# Nanobody substitutions at an interface with ureidoglycolate hydrolase

The target was a ureidoglycolate hydrolase from Pseudomonadota, and the binder was a 123-residue nanobody.

Target sequence: MNPRFAPWPAAADEVAEPARALTVEALTAEAFAPFGRVLGGGYDPTVTGFSHPGSDFWHVHDFDAGTGGQVEVLWVNYRNDSLRLRVLEAHWLTEQAIVPLGGEIVHVVCPGRDDDPRTPDLARLRAFRVGDGQGVCMQPGCWHASFVLAGQTTCLMLTRHSTTADLVEALQGRHDAVESSIVELAALGEGEVALQV

Starting nanobody: QVQLQESGGGLVQAGGSLRLSCTTSGLPFSNARISWFRQAPGEEREFVGAIYKSTGYTDYADSVKGRFTISRDNAKNTFYLQMNSLKTEDTAVYYCAARAIFRIGGDIELVYWGQGTQVTVSS

A model of the two together, with the target as the first chain:
Amino acid sequence: MNPRFAPWPAAADEVAEPARALTVEALTAEAFAPFGRVLGGGYDPTVTGFSHPGSDFWHVHDFDAGTGGQVEVLWVNYRNDSLRLRVLEAHWLTEQAIVPLGGEIVHVVCPGRDDDPRTPDLARLRAFRVGDGQGVCMQPGCWHASFVLAGQTTCLMLTRHSTTADLVEALQGRHDAVESSIVELAALGEGEVALQV
Amino acid sequence: QVQLQESGGGLVQAGGSLRLSCTTSGLPFSNARISWFRQAPGEEREFVGAIYKSTGYTDYADSVKGRFTISRDNAKNTFYLQMNSLKTEDTAVYYCAARAIFRIGGDIELVYWGQGTQVTVSS
Repeated sequence: MNPRFAPWPAAADEVAEPARALTVEALTAEAFAPFGRVLGGGYDPTVTGFSHPGSDFWHVHDFDAGTGGQVEVLWVNYRNDSLRLRVLEAHWLTEQAIVPLGGEIVHVVCPGRDDDPRTPDLARLRAFRVGDGQGVCMQPGCWHASFVLAGQTTCLMLTRHSTTADLVEALQGRHDAVESSIVELAALGEGEVALQV
Repeated sequence: QVQLQESGGGLVQAGGSLRLSCTTSGLPFSNARISWFRQAPGEEREFVGAIYKSTGYTDYADSVKGRFTISRDNAKNTFYLQMNSLKTEDTAVYYCAARAIFRIGGDIELVYWGQGTQVTVSS
């Protein structure tokens, strides 16, 4: 068997035009609420915290890695600037937080279908610019993908240790992912989605 | 260890039919796309059609639409290419391939190929 990452002859079987375009939105708590929480922003004096001339700190969110889960700090370097959505993934046991350490990502999300959460509800697909000292925390089962506008954006991520290990084993071909699901839009009869900034 | 094995190739008269099978073993991915490709002597490999393991959704090259049908038997881990109304230009080595795709900051593909089976369509 050839190398696991050998090129697929995709040009021969993937020449379809994008089925639609999706406008990338500014990140707001109201817009992101169906998917989870926006992290960061300005100091909030109405929550547990403290402010003095040298520092502000305040409560934003209690991260949930799920029952029996160990919280993991993960480092991610995003470099995909295609801005063409082909694939979504979801994690079933854990929330997942993503915070750019500088620059921005384009973060695409959608919920699962009401009657079958294991299928993304592409009618409710949305995309957000995430940066400027903010991040997001997705609830479990939120379908998502991340892109950059150019170059590389490094992000801090909070997740569940077992979810990362499970996905790495799947990427190495050892087993199917069991804590995560991966859905190609074409498997649902849908074309790629072009993200417009 | 992932293995794909094609069978069912052979010699057939133009206008006839032939059914190819692709039996998979050790392929763990529920999101796999199983594709058929063909290659005639001196030509590049050409996409024929595909089926998604999980959904059964199919896609076909224009040159075979209406004549070829792909189906699956997930219980047997076997995928079929039914070829009807065969033409001499369908003569080729037919390959099945499996692809799994992942989304981790970018699209990552794991690809596995079968050995191929010869189909010869005589006039």

The site combined the target's N-terminal segment (Arg4 to Glu17), strand residues including Val87, Ile182 and Glu184, a helix bearing Ala170 and Leu171, the following loop to Asp176, and Ala186 to Gly189. All structures and outcomes were computed, and no affinity was measured.

Numbering was sequential along each chain, not by an antibody scheme, and residues belong to the nanobody unless marked as the target's. Each variant was compared with the parent sequence, the best design up to that point. Substitutions always came in groups, so explanations for individual ones are inferences.

## CDR1 and the target's 170–176 segment

In p.Phe29Leu/p.Ser35Gly, the replaced phenylalanine had packed on target Ala170 and Gly173, and the serine on target Trp8. The result was a predicted loss. Leu29 kept only Ala170, Gly35 scarcely reached Trp8, and the salt bridge from Arg33 to target Asp13 disappeared. The smaller residues probably covered the surface less well.

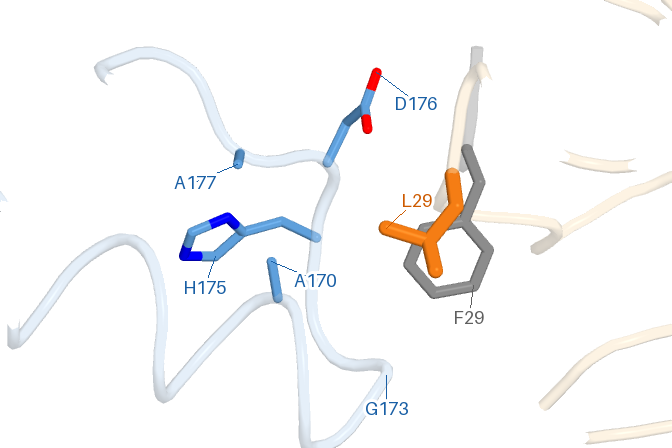
The p.Phe29Leu substitution near target Ala170 and Gly173, with the old side chain gray, the new one orange and target residues blue. In every panel, a dashed line is a polar contact in that particular model; a bond that most other predictions lack is treated as absent in the text.

The variant p.Phe29Val/p.Asn31Gly/p.Ile101Val changed the same phenylalanine, an asparagine grazing target Ile182, and a CDR3 isoleucine on target Val87 and Glu184. A large predicted loss followed. No reliable pose emerged, so contacts could not identify the cause.

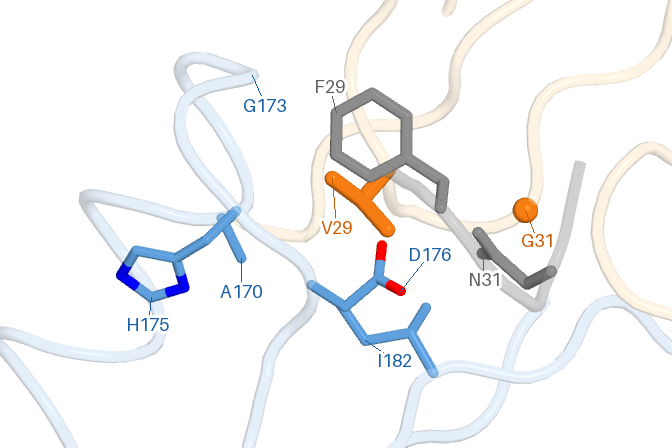
The p.Phe29Val/p.Asn31Gly substitutions with target Ala170, Gly173 and Ile182.

## Contacts across the three CDRs

Before p.Pro28Tyr/p.Tyr57Arg/p.Arg103Gly, Pro28 lay on target His175 and Tyr57 on target Gly189. Arg103 packed on target Val87, Ala145 and Phe147 and hydrogen-bonded to the target's Ser146 backbone. This variant gave a predicted gain and became the parent sequence. Tyr28 spanned target Arg174 to Asp176, and Arg57 added a salt bridge to target Glu17. These additions may have outweighed the contacts that Gly103 gave up.

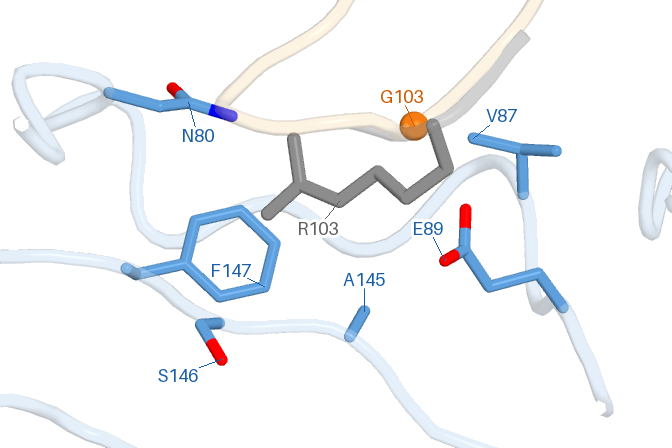
The p.Arg103Gly substitution with target Val87, Ala145, Ser146 and Phe147.

The variant p.Ile101Ala/p.Val111Ile/p.Tyr112Val altered Ile101, on target Glu184, and two residues hydrogen-bonded to target Arg4, with Val111 also touching target Trp8. It produced a predicted loss. Ile111 kept the backbone bond, but Val112 made no stable contact. Although Ala101 reached Trp8 and new backbone bonds formed nearby, Ser35, Phe37, Ala97 and position 111 all left that ring, which probably cost more.

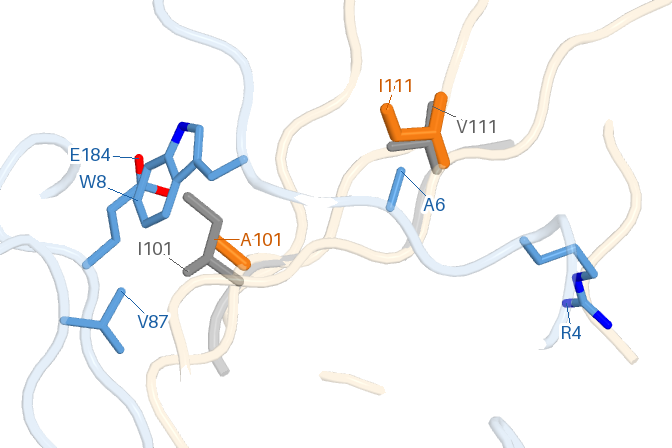
The p.Ile101Ala/p.Val111Ile substitutions with target Arg4, Trp8 and Glu184.

In p.Tyr28Asn/p.Phe102Tyr, the original rings had covered target Arg174 to Asp176 and target Leu171 and Ile182, respectively. The outcome was a predicted loss. Tyr102 retained both contacts, whereas Asn28 only brushed Asp176, and Val111 lost its backbone bond to target Arg4. Reduced coverage at position 28 was a plausible cause.

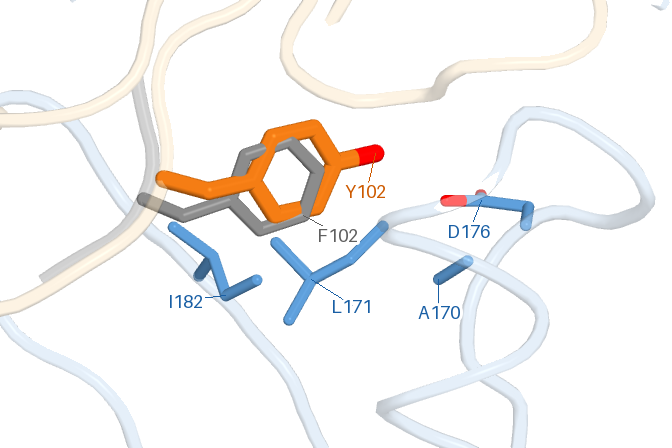
The p.Phe102Tyr substitution with target Leu171 and Ile182.

## The target's N-terminal segment

Next came p.Asp59Gly/p.Ile108Val/p.Tyr112Phe. Asp59 had touched target Val15 near the like-charged target Glu17, Ile108 had packed on target Leu171, and Tyr112 had hydrogen-bonded to target Arg4. The prediction was essentially unchanged, and the parent sequence stayed. Phe112 still packed on Arg4, while Gly59 and Val108 made only faint contacts. Relief of charge repulsion may have offset the weaker packing and lost bond.

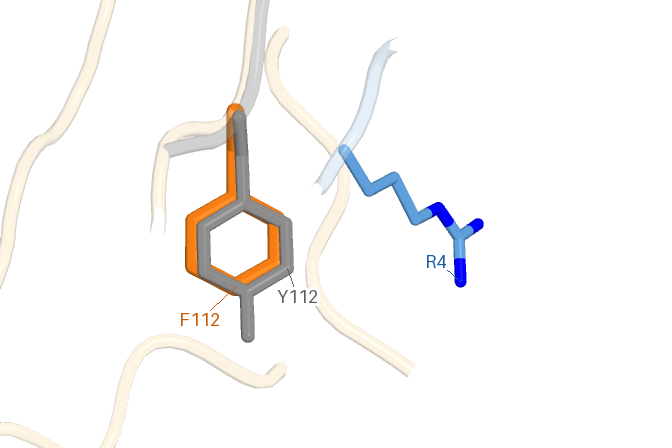
The p.Tyr112Phe substitution beside target Arg4.

The variant p.Ser54Asp/p.Asp59Tyr/p.Val111Leu replaced a serine grazing target Ala187, the same aspartate, and the valine on target Arg4 and Trp8. It was neutral in prediction and was not adopted. Asp54 remained peripheral, while Tyr59 packed on target Val15 and Glu17 and bonded to the target's Ala186 backbone. Leu111 kept Trp8, but both it and Tyr112 lost Arg4, so the changes may have cancelled.

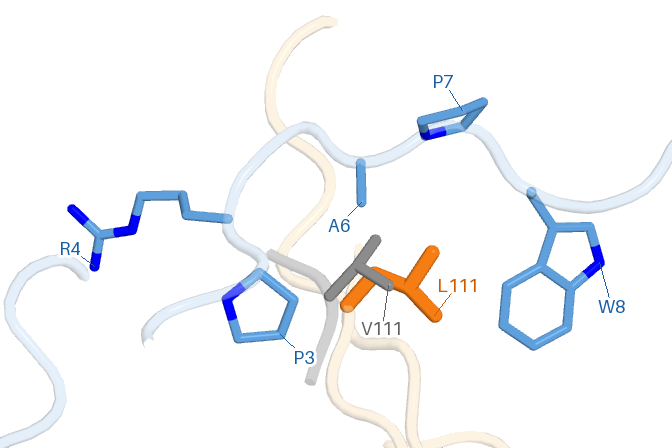
The p.Val111Leu substitution with target Arg4 and Trp8.

With p.Ser35Met/p.Ile101Ala, the residues replaced had packed on target Trp8 and Glu184, respectively. A predicted loss resulted. Neither new side chain packed firmly, and Ala97 and Val111 also left Trp8. Methionine may have been too long for this space, although Ala101 had already appeared in a variant that loosened the packing there.

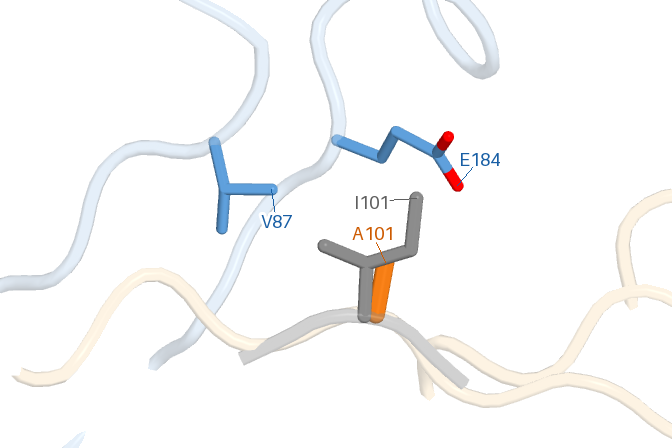
The p.Ile101Ala substitution with target Val87 and Glu184.

## CDR3, the target's strands and its 170 helix

The variant p.Arg33Asn/p.Arg99Gly/p.Ile104Val changed arginines paired with target Glu14 and Glu184, the second also lying on target Trp8, and an isoleucine on target Leu167 and Leu171. The predicted loss was large. Both salt bridges vanished and the pose shifted. Val104 kept both leucines and gained a backbone bond to target Glu89, which pointed to the missing positive charges as the likelier cause.

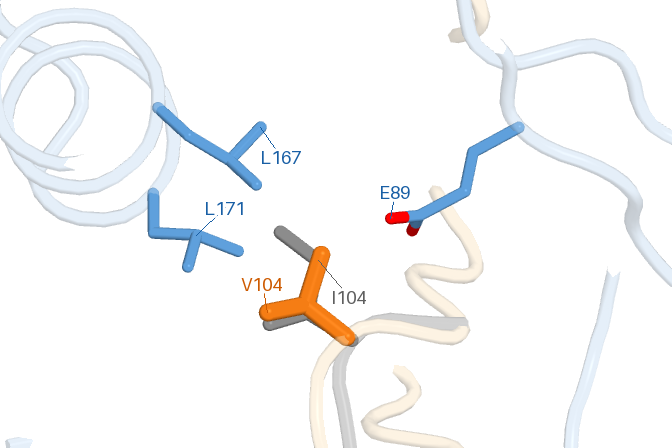
The p.Ile104Val substitution with target Glu89, Leu167 and Leu171.

In p.Gly103Ser/p.Ile108Gly, the glycine had lightly touched target Val87 and Glu89, and the isoleucine had packed on target Leu171. This gave a predicted loss. Ser103 added only marginal contacts, and Gly108 had no steady partner. Removing hydrophobic cover from Leu171 probably contributed.

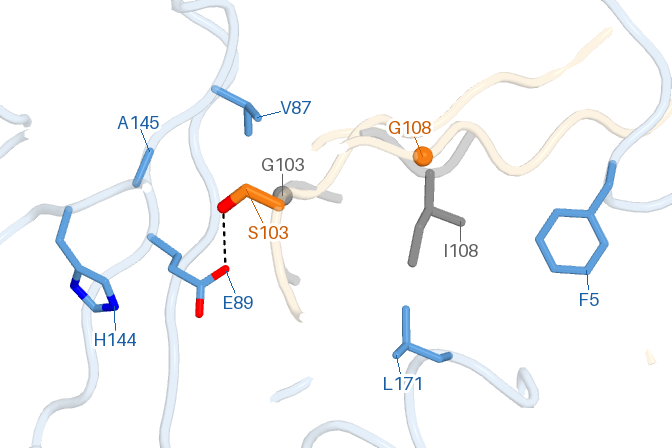
The p.Gly103Ser/p.Ile108Gly substitutions with target Val87, Glu89 and Leu171.

Before p.Phe29Tyr/p.Ile104Leu, Phe29 rested on target Gly173, and Ile104 on target Leu167 and Leu171. The pair brought a predicted gain and was carried forward. Tyr29 packed on target Ala170 and hydrogen-bonded to the backbone of both Ala170 and Gly173, suggesting that its hydroxyl suited the end of the helix. Leu104 kept Leu171 and bonded through its backbone to target Glu89.

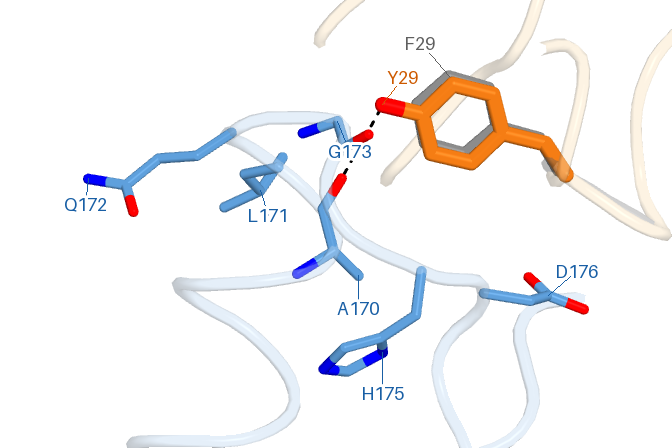
The p.Phe29Tyr substitution with target Ala170, Leu171 and Gly173.

## CDR1, CDR2 and the target's charged residues

The variant p.Tyr28Leu/p.Arg99Ala removed the ring on target Arg174 to Asp176 and the arginine on target Trp8 and Glu184. It registered a predicted loss. Leu28 touched only target His175, and Ala99 had no stable contact. Arg33 took over the Glu184 salt bridge, but close to the like-charged target Arg86, and this apparently did not compensate.

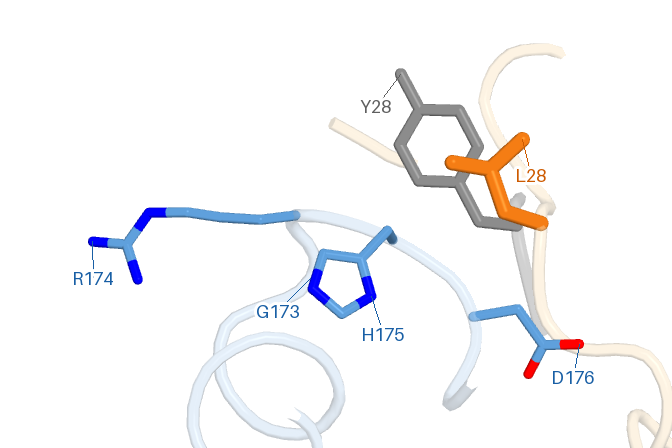
The p.Tyr28Leu substitution with target Arg174, His175 and Asp176.

In p.Tyr29Trp/p.Arg33Phe, the tyrosine had bonded to the backbone of target Ala170 and Gly173, and the arginine had paired with target Asp13. The outcome was a predicted loss. Trp29 kept the bond to Ala170 but merely packed on Gly173, and Phe33 lay on target Trp8. Aromatic packing seemed a poor exchange for the polar interactions.

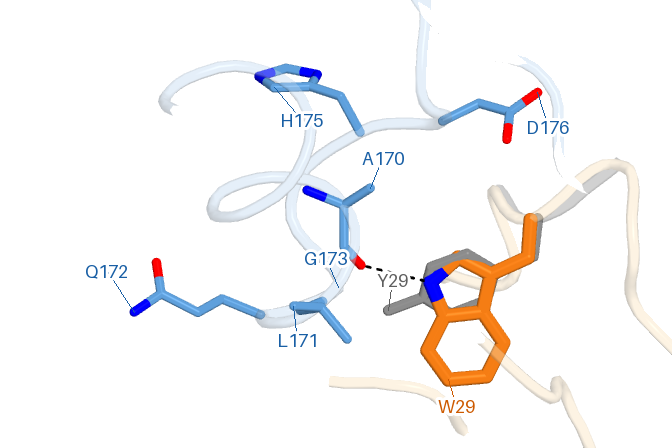
The p.Tyr29Trp substitution with target Ala170 and Gly173.

The variant p.Arg33Gly/p.Tyr52Asn replaced that arginine and the CDR2 tyrosine on target Ala186 and Ala187. There was a large predicted loss. The model found no dependable pose, leaving the effects of the missing charge and ring unresolved.

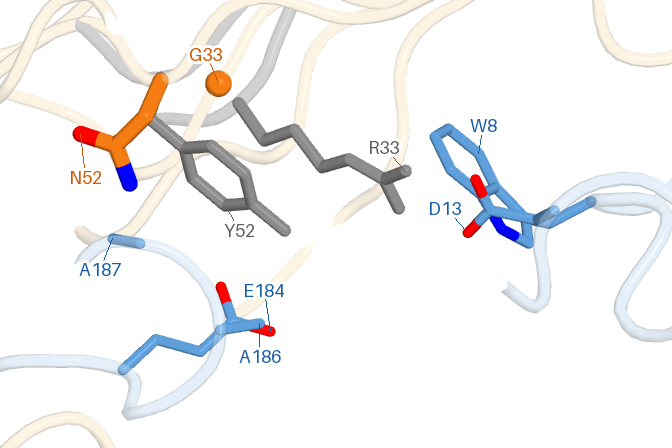
The p.Arg33Gly/p.Tyr52Asn variant laid onto the parent sequence's pose, with target Asp13, Ala186 and Ala187.

Before p.Arg99His/p.Leu104Ile, Arg99 contacted target Trp8 and Glu184, and Leu104 contacted target Glu89 and Leu171. This pair also incurred a large predicted loss. His99 kept Trp8 but ceded the Glu184 salt bridge to Arg33, and Ile104 only skimmed Glu89. Isoleucine had been tolerated at 104 in earlier parents, so the shorter, mostly uncharged histidine was the likelier liability.

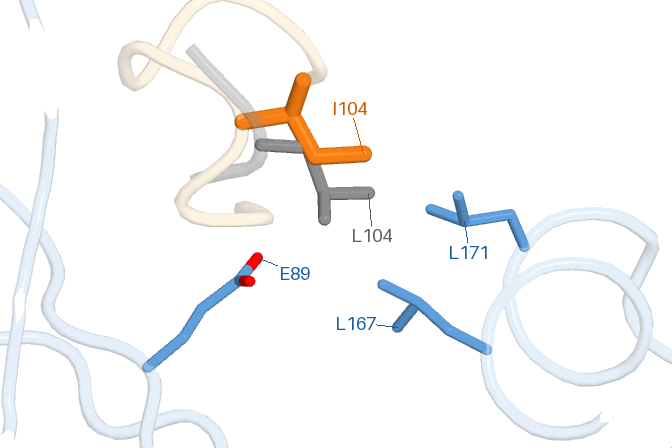
The p.Leu104Ile substitution with target Glu89 and Leu171.

The variant p.Tyr52Lys/p.Asp59Asn changed the tyrosine on target Ala186 and Ala187 and the aspartate on target Val15. A large predicted loss ensued, with no trustworthy pose. Glycine and tyrosine at 59 had appeared in neutral variants, so suspicion fell on replacing the ring at 52.

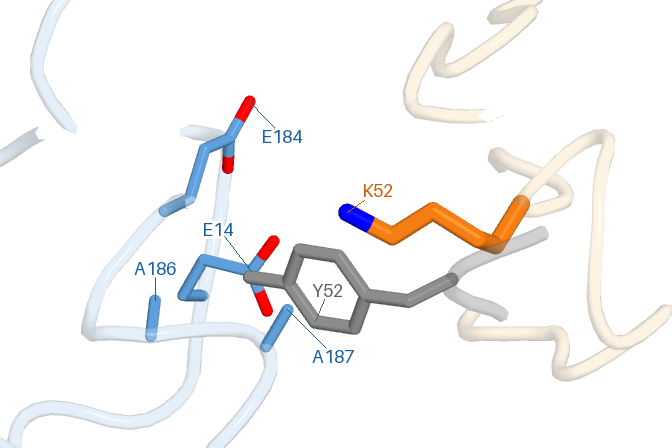
The p.Tyr52Lys substitution with target Glu184, Ala186 and Ala187.

Both residues replaced in p.Arg33Lys/p.Asp107Ile had formed salt bridges, Arg33 with target Asp13 and Asp107 with target Arg86. The variant yielded a predicted gain and became the parent sequence. Lys33 paired with target Glu14, and Ile107 packed on Arg86 and target Val87. Glu109 still paired with Arg86, so hydrophobic contact at 107 may have been worth more than a second acid.

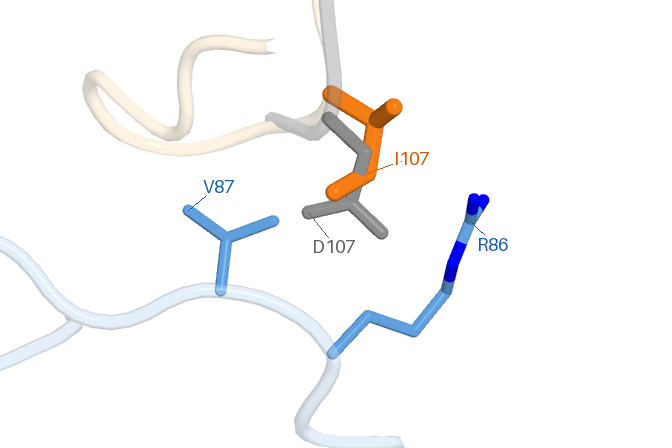
The p.Asp107Ile substitution with target Arg86 and Val87.

In p.Tyr29Asn/p.Lys33Met, the tyrosine had engaged target Ala170 and Gly173, and the lysine target Glu14. The result was a predicted loss. Asn29 kept only the bond to Ala170, Met33 packed on target Trp8, and Leu104 lost its bond to target Glu89. The missing ring and charge could each have contributed.

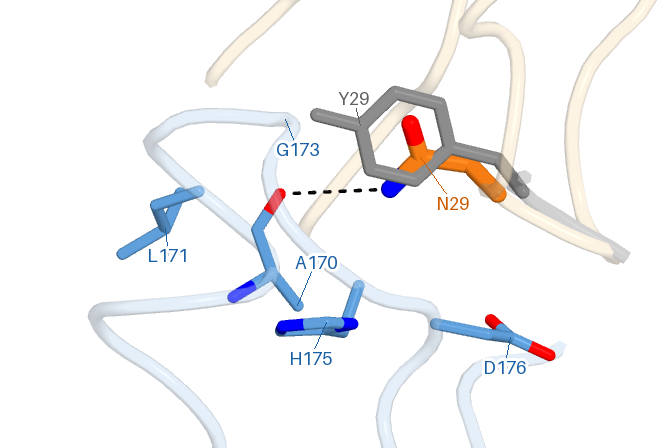
The p.Tyr29Asn substitution with target Ala170 and Gly173.

## The complete interface

The best design was p.Pro28Tyr/p.Phe29Tyr/p.Arg33Lys/p.Tyr57Arg/p.Arg103Gly/p.Ile104Leu/p.Asp107Ile. It showed a large predicted gain over the start, with a confidently modelled interface.

Final nanobody: QVQLQESGGGLVQAGGSLRLSCTTSGLYYSNAKISWFRQAPGEEREFVGAIYKSTGRTDYADSVKGRFTISRDNAKNTFYLQMNSLKTEDTAVYYCAARAIFGLGGIIELVYWGQGTQVTVSS

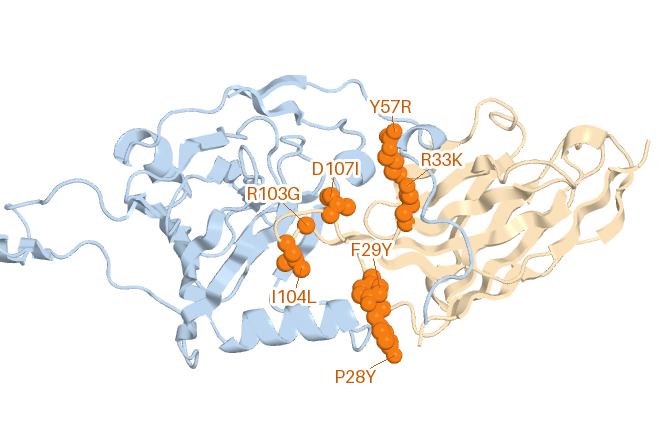
The final complex, with the target pale blue, the binder pale orange and side chains that differ from the start as orange spheres.

The predictions favored tyrosines in CDR1, with Tyr28 covering target Arg174 to Asp176 and Tyr29 bonding to the backbone of target Ala170 and Gly173. They also favored Tyr52 on target Ala186 and Ala187, a positive charge at 33 for target Asp13 or Glu14, and Arg99 for target Glu184 and Trp8.

Hydrophobic side chains suited the centre of the modelled interface: Phe102, Leu104, Ile108 and Leu110 around target Leu171, and Ile101 and Ile107 on target Val87. Ser35, Phe37, Ala97 and Val111 enclosed target Trp8. Positions 54 and 59 appeared more tolerant, and glycine sufficed at 103.

The predictions disfavored variants that replaced the tyrosines at 28, 29 or 52, removed the charge at 33 or 99, shortened Ile101, stripped the side chain from 108, or loosened the packing around target Trp8.